# Mutations in a minibinder against a Clp ATPase C-terminal domain-containing protein

The target was a bacterial Clp ATPase C-terminal domain-containing protein.

Target sequence: MNDKLIKQFEKFFEIENVNLRLTDSALLAIAKQALKRKSGARGLRAILEKCLLDIMYEIPSIENVKECVIGEDVVLNNEDPILLYEQTKQQA

Starting binder sequence: NDMEILLRMLRSALRSIQRRIARLEKSGSKEARKEVRRLKKLYRELRKAYRELAKMLEEEEDDDQ

Folding the sequences together gives this model.
Amino acid sequence: MNDKLIKQFEKFFEIENVNLRLTDSALLAIAKQALKRKSGARGLRAILEKCLLDIMYEIPSIENVKECVIGEDVVLNNEDPILLYEQTKQQA
Amino acid sequence: NDMEILLRMLRSALRSIQRRIARLEKSGSKEARKEVRRLKKLYRELRKAYRELAKMLEEEEDDDQ
Repeated sequence: MNDKLIKQFEKFFEIENVNLRLTDSALLAIAKQALKRKSGARGLRAILEKCLLDIMYEIPSIENVKECVIGEDVVLNNEDPILLYEQTKQQA
Repeated sequence: NDMEILLRMLRSALRSIQRRIARLEKSGSKEARKEVRRLKKLYRELRKAYRELAKMLEEEEDDDQ
């Protein structure tokens, strides 16, 4: 079921206490790709699977991750998502 | 279902952009005005994409007949 994959992503980020966020520019890029292909939502699924699978393997081993931000470059250039870290009291 | 999620995310982004524009317009600084121009352009592009995707979803439902 297609809803399983999205619910797995939501549950994973909830467990790791990480907010998943797409930038407005990334959303625009995804929407344009969906329009261009005329296959609609299948493009969104493919992009999310590609972007999120790699980072899901890495987040458990990375400390203090607060947010995972999918930027335009992730969508257009297959770059890595931006990880925002919670600042600790010991680091500037 | 994935298209519905995308449309929902686009709508949420449009509302978030409007709120940010309203806050920046109170500032009045040069940097805030430049950011408002960029946000307004982004808002128009997102809104256009939202409307086109919504039409696309409606046409797919009709084609199933």

Structures were predicted, and each binding change reflects a computed assessment of the variant's interface rather than a measurement.

## Round 1: Leu53Arg

The starting design served as the first reference. In its second helix, Leu53, which lay against target Ala31, Ala34 and Leu35, was mutated to arginine. Predicted affinity decreased sharply, and the mutation was discarded. The variant could not be placed reliably on the target, probably because this nonpolar patch offered nothing to compensate for burying a charge.

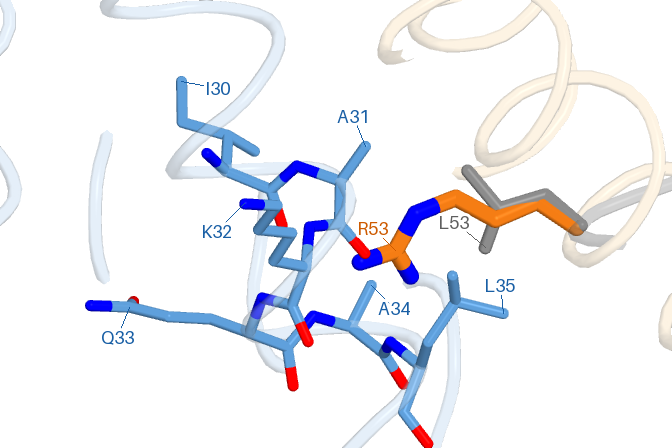
Leu53Arg overlaid on the earlier pose, with the old side chain in gray, the new one in orange and target residues Ile30 to Leu35 in blue. Dashes in these pictures mark polar contacts in a single prediction; the description keeps to bonds found in a majority of the models.

## Round 2: Lys30Arg

Binder Lys30, a second-helix residue with no stable target contact, became arginine. Predicted affinity was essentially unchanged, so the reference stood. Arg30 kept the positive charge and likewise found no partner. Contacts of binder Ile5 with target Ile6 and binder Leu6 with target Ile30 disappeared without evident cost.

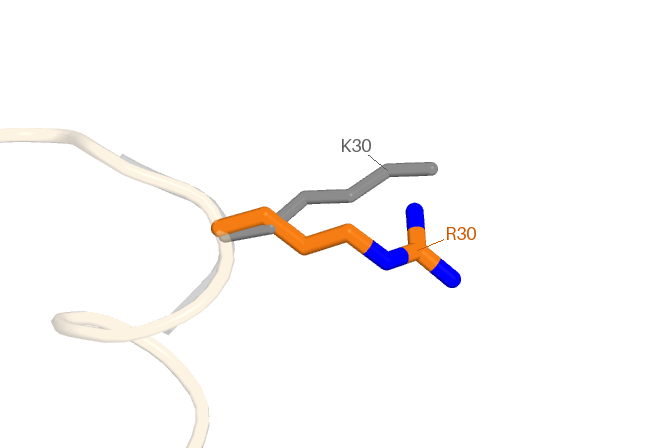
Lys30Arg, with the old binder overlaid on the new pose and no target residue near enough to draw.

## Round 3: Leu46Phe

Phenylalanine replaced Leu46, which rested on target Leu27 and Leu28 from the binder's second helix. The variant underperformed the reference in silico and was dropped. Its binding mode was uncertain, but a rigid, wider ring may have fitted these two leucines less well than the branched aliphatic chain did.

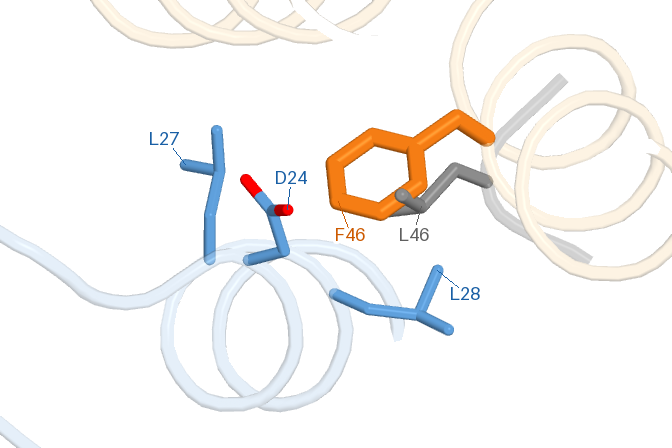
Leu46Phe beside target Asp24, Leu27 and Leu28.

## Round 4: Lys48Glu

Lys48Glu reversed the charge of a second-helix binder residue that had no lasting contact with the target. There was no clear predicted gain or loss, and lysine was retained. Glu48 did not engage the target either. The salt bridge from binder Glu45 to target Lys32 was lost, suggesting that this ion pair contributed little.

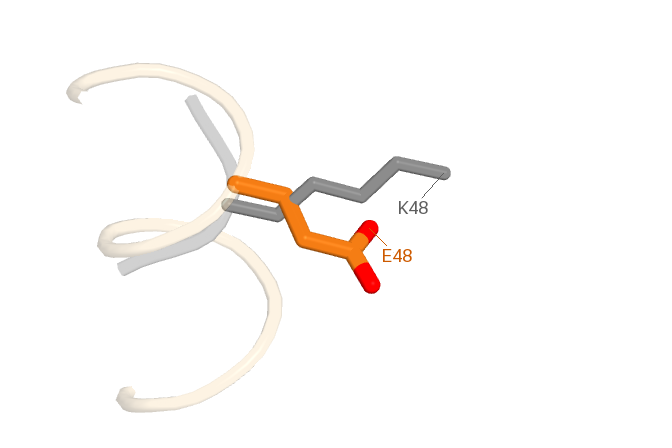
Lys48Glu, with no target residue within drawing range.

## Round 5: Met3Arg, Leu42Asp and Met56Ile

Three binder residues changed together. In the first helix, Met3, which touched target Ala41, became arginine. In the second, Leu42, against target Asp24, became aspartate, and Met56, against target Leu35 and Lys38, became isoleucine.

The combination brought a large predicted loss and was rejected. No dependable complex emerged. Asp42 may have repelled target Asp24, while the other mutations may have disturbed nonpolar packing, but their effects could not be separated.

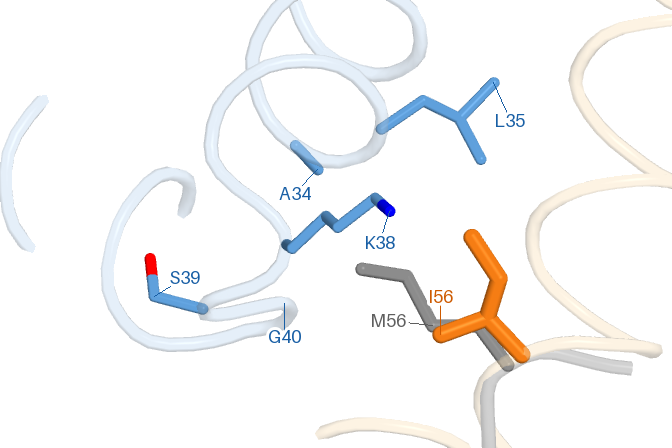
Met56Ile overlaid on the earlier pose, near target Leu35, Lys38 and Gly40.

## Round 6: Leu53Pro

Binder Leu53, seated on target Ala31, Ala34 and Leu35, was next mutated to proline. This was expected to reduce affinity greatly, and leucine stayed. The bound arrangement was again uncertain. Proline lacks the amide hydrogen needed for helical hydrogen bonding and may have distorted the second helix. Like arginine, it also removed a side chain apparently well matched to this patch.

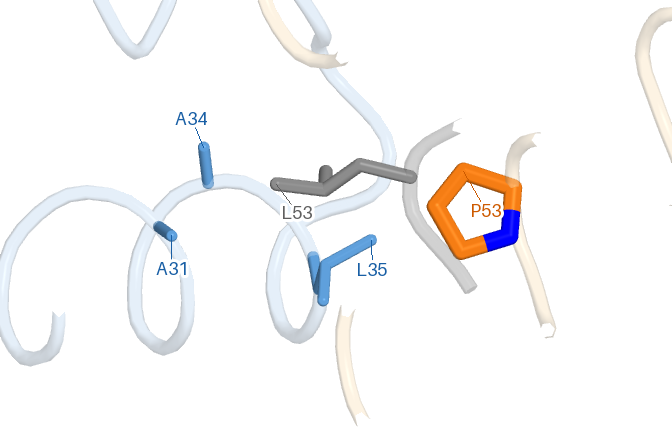
Leu53Pro facing target Ala31, Ala34 and Leu35.

## Round 7: Ala13Ser

Ala13, in the binder's first helix, only grazed target Asp24 and Leu27 before its mutation to serine. Predicted affinity increased, and the variant became the reference.

Ser13 formed a hydrogen bond to target Asp24. Elsewhere, binder Asp2 gained contact with target Leu44, and binder Ile5 with target Asp3. The hydroxyl probably helped by giving the carboxylate a donor while adding very little bulk.

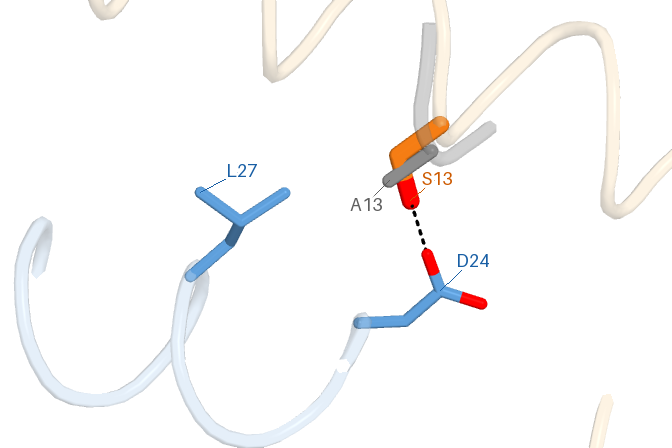
Ala13Ser next to target Asp24 and Leu27.

## Round 8: Leu6Phe

In the Ser13 reference, first-helix Leu6 contacted target Ile30 and Leu44. It was replaced with phenylalanine. The mutation was expected to enhance affinity and was carried forward.

Phe6 kept both contacts and also reached target Leu27 and Ala31, suggesting that the ring filled a hydrophobic pocket more completely. Its neighbors adjusted as well: binder Met3 gained contact with target Ala41 and Leu44, and binder Asp2 exchanged target Leu44 for Lys4. Binder Ile5 and Met9 lost their respective contacts with target Asp3 and Leu27.

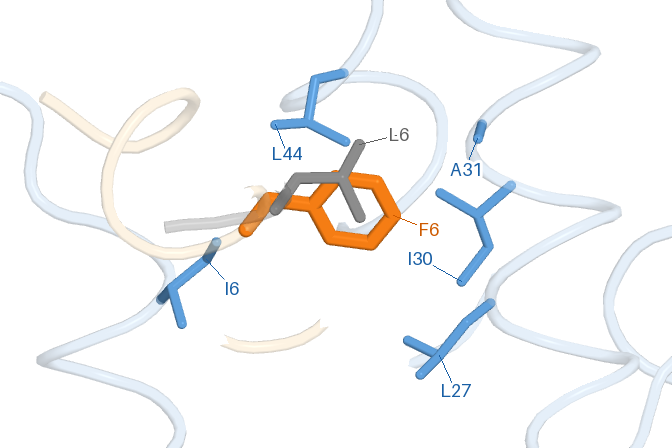
Leu6Phe among target Ile6, Leu27, Ile30, Ala31 and Leu44.

## Round 9: Glu59Ala

Glu59, late in the binder's second helix and without a consistent target partner, was shortened to alanine. The variant performed on a par with the reference in silico and was not adopted. Ala59 also stayed out of the interface, and binder Met56 lost its contact with target Gly40 to little apparent effect.

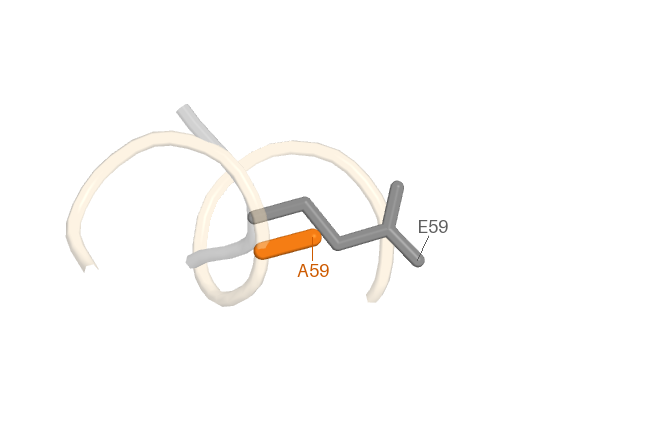
Glu59Ala, with no target residue close enough to show.

## Round 10: Asn1Glu, Phe6Met and Met56Thr

The binder's N-terminal Asn1, which brushed target Lys4 and Ala41, became glutamate. Phe6, in the pocket of target Leu27, Ile30, Ala31 and Leu44, became methionine, and Met56, against target Leu35 and Gly40, became threonine. Predicted affinity decreased markedly, leaving the reference in place.

Met6 reached the same pocket residues, but Glu1 only skimmed target Asp3, and Thr56 scarcely reached target Leu35. Binder Asp2 lost its contact with target Lys4 and its hydrogen bonds to the backbone of target Leu5 and Ile6, although binder Met9 regained target Leu27. Looser packing and the lost hydrogen bonds were plausible causes, with no single mutation identifiable as responsible.

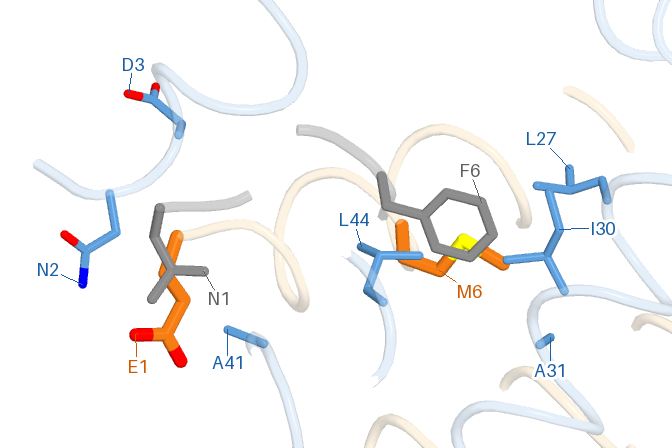
Phe6Met and Asn1Glu, with target residues including Asp3, Leu27, Ile30, Ala31 and Leu44.

## Round 11: Glu60Trp

Tryptophan replaced binder Glu60, a second-helix residue that touched target Gly40 and hydrogen-bonded to the backbone of target Ala41. Predicted affinity held roughly steady, and glutamate was kept. Trp60 still lay against Gly40 but made no such hydrogen bond. Either the bond mattered little or the larger ring compensated for it.

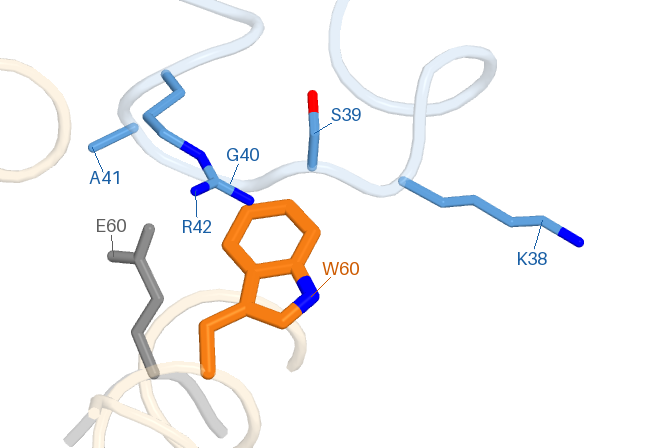
Glu60Trp alongside target residues Lys38 to Arg42.

## Round 12: Lys26Ala

Binder Lys26, in the first helix and lacking any regular target contact, was mutated to alanine. No appreciable effect on affinity was predicted, and the reference remained. Ala26 was also outside the interface, which probably explained the tolerance. A salt bridge appeared between binder Asp2 and target Arg45 without a discernible benefit.

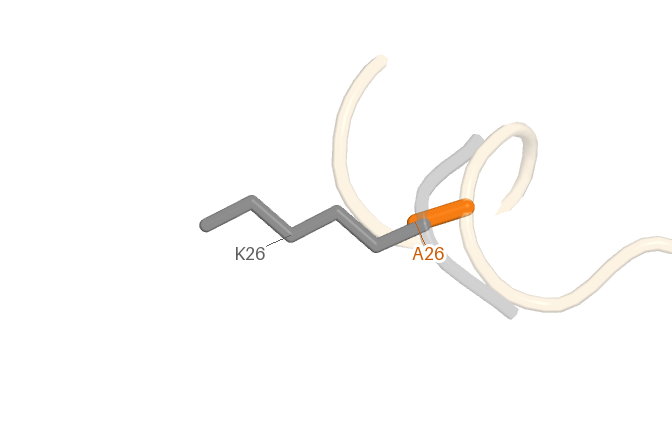
Lys26Ala, too far from the target for any of its residues to be drawn.

## Round 13: Phe6Trp

Binder Phe6, surrounded by target Leu27, Ile30, Ala31 and Leu44, was enlarged to tryptophan. A large predicted loss followed, so phenylalanine was retained.

Trp6 added target Ile6 and Leu48 to its partners but lost Ala31, and binder Met56 no longer touched target Gly40. The indole may have been too bulky to let the helices seat as before. Together with Leu6Phe, this suggested a pocket with a preferred size near that of phenylalanine.

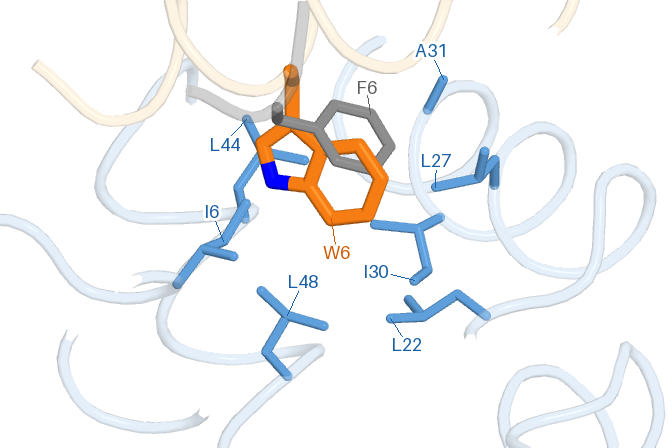
Phe6Trp among target residues including Ile6, Leu27, Ile30, Ala31, Leu44 and Leu48.

## Round 14: Ile5Glu, Tyr50His and Asp63Ala

Ile5, which met target Ile6 and Lys7 from the binder's first helix, became glutamate. In the second helix, Tyr50 became histidine and Asp63 became alanine; neither had made a stable target contact. The triple mutant outperformed the reference in silico and replaced it.

Glu5 stayed against target Ile6 but sat near the like charge of target Glu10, normally an unfavorable arrangement. His50 and Ala63 had no consistent partners on the target. The contacts did not explain the predicted gain, and no mutation could be credited individually.

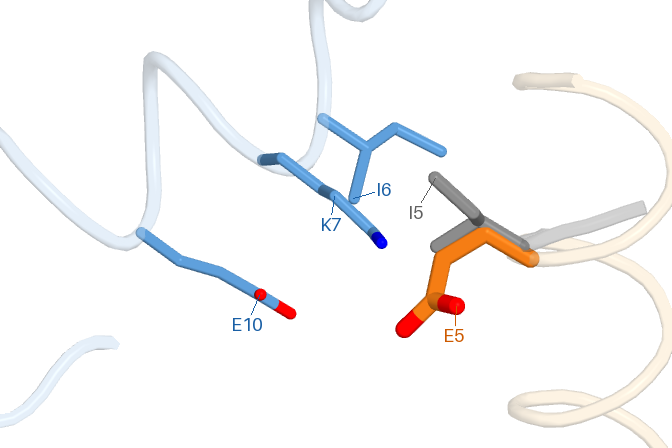
Ile5Glu near target Ile6, Lys7 and Glu10.

## Round 15: Glu52Lys

Binder Glu52, which leaned on target Leu35 from the second helix, was switched to lysine. Affinity was expected to stay about the same, and the mutation was not kept. Lys52 preserved the contact, which probably depended on the aliphatic stretch of either side chain more than on its charge.

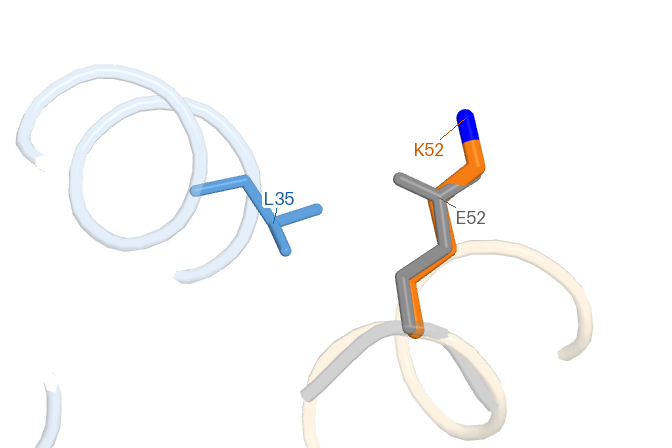
Glu52Lys against target Leu35.

## Round 16: Phe6Ser, Ser13His and Arg20Asn

These mutations all lay in the binder's first helix. Serine replaced the pocket residue Phe6, histidine replaced Ser13, which hydrogen-bonded to target Asp24, and asparagine replaced Arg20, which formed a salt bridge with that same aspartate.

The variant underperformed by a wide margin in silico and was set aside. Its position on the target could not be established. Emptying the pocket while changing both polar partners of Asp24 was a likely cause, although each mutation's share was unknown.

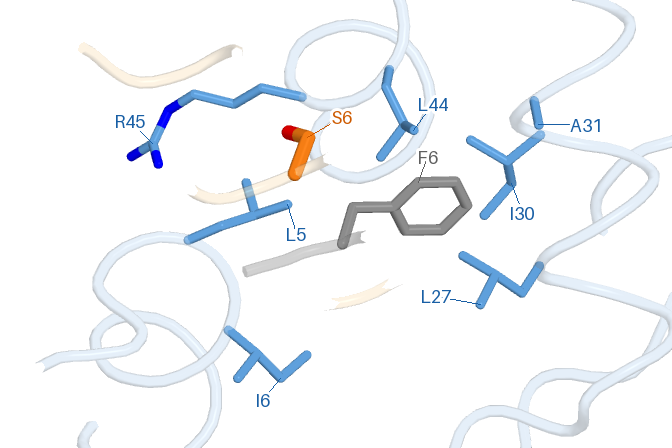
Phe6Ser, with target residues including Leu27, Ile30, Ala31 and Leu44.

## Round 17: Asp2Tyr, Phe6Asp and Glu60Phe

Binder Asp2, which touched target Lys4, Leu5 and Ile6 and hydrogen-bonded to the backbone of the latter two, became tyrosine. Phe6 in the hydrophobic pocket became aspartate. Glu60, hydrogen-bonded to the backbone of target Gly40 and Ala41, became phenylalanine.

Together, the mutations were expected to reduce affinity severely, and none was kept. No reliable binding mode was found. A carboxylate in the nonpolar pocket would probably be costly, but losing the backbone hydrogen bonds could also have contributed.

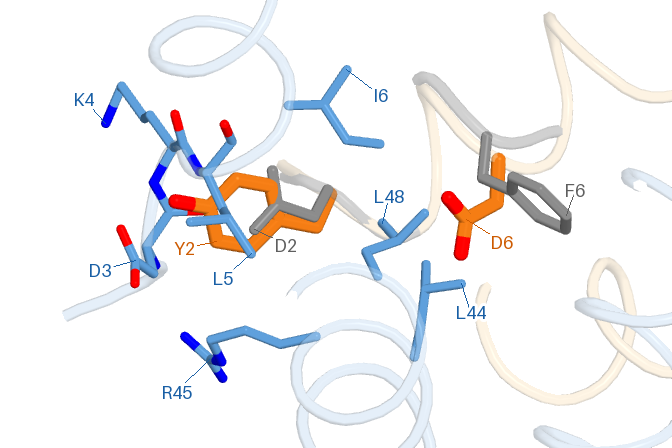
Phe6Asp and Asp2Tyr overlaid on the earlier pose, near target Lys4, Leu5, Ile6 and Leu44.

## Round 18: Glu59Ala

Glu59Ala was repeated on the reference from round 14, in which binder Glu59 still had no stable target contact. Predicted affinity again changed little, and the reference was kept. Ala59 did not engage the target, consistent with a minor role for this position in both backgrounds.

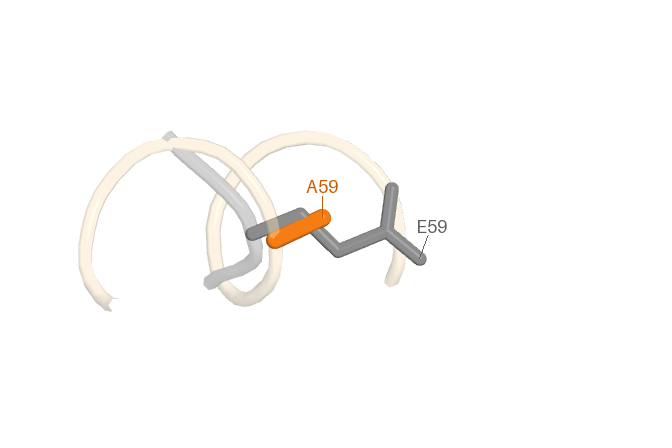
Glu59Ala, with no target residue near enough to appear.

## Round 19: Ala49Trp

Tryptophan replaced binder Ala49, which made only glancing contact with target Leu28, Ala31 and Leu35 from the second helix. The result was a large predicted loss, and alanine was retained.

Trp49 lay against target Leu28, Lys32 and Leu35, while the salt bridge from binder Glu45 to target Lys32 disappeared. That bridge had been dispensable in round 4, so crowding between the closely apposed helices seemed the likelier cause.

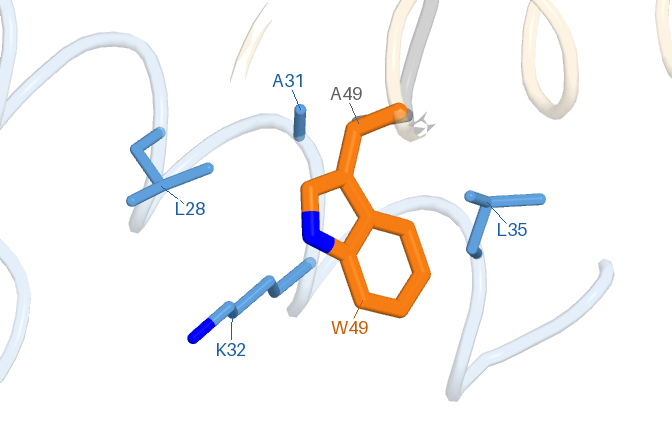
Ala49Trp facing target Leu28, Ala31, Lys32 and Leu35.

## Final design

The best design was the reference from round 14, carrying Ile5Glu, Leu6Phe, Ala13Ser, Tyr50His and Asp63Ala. It far outperformed the starting binder in silico, and its interface was predicted with confidence.

Final binder sequence: NDMEEFLRMLRSSLRSIQRRIARLEKSGSKEARKEVRRLKKLYRELRKAHRELAKMLEEEEDADQ

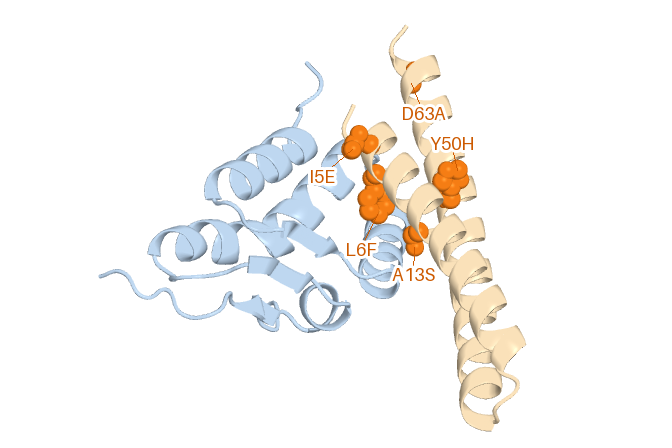
The final complex, with the target in pale blue, the binder in pale orange and side chains that differ from the start as orange spheres.

## What the predictions favored

The predictions favored a closely fitted hydrophobic center. The pocket of target Leu27, Ile30, Ala31 and Leu44 preferred phenylalanine at binder position 6 over leucine or tryptophan. Leucine suited position 46, against target Leu27 and Leu28, and position 53, against target Ala31 and Leu35, while a small alanine suited position 49. Binder Met3, Met9, Leu10, Ile17, Leu42 and Met56 extended the nonpolar surface, although none was tested alone.

At the edges, the modelled interface relied on polar partners. Serine at binder position 13 improved on alanine and joined Arg20 in engaging target Asp24. Binder Asp2 held the backbone of target Leu5 and Ile6, but neither its contribution nor that of Arg20 was isolated. Binder positions 26, 30, 48, 52, 59 and 60 tolerated the single mutations tried, and Glu5, His50 and Ala63 were supported only as a set.

The predictions disfavored arginine or proline at binder position 53, phenylalanine at 46, tryptophan at 6 or 49, and the tested combinations that replaced several interface residues at once.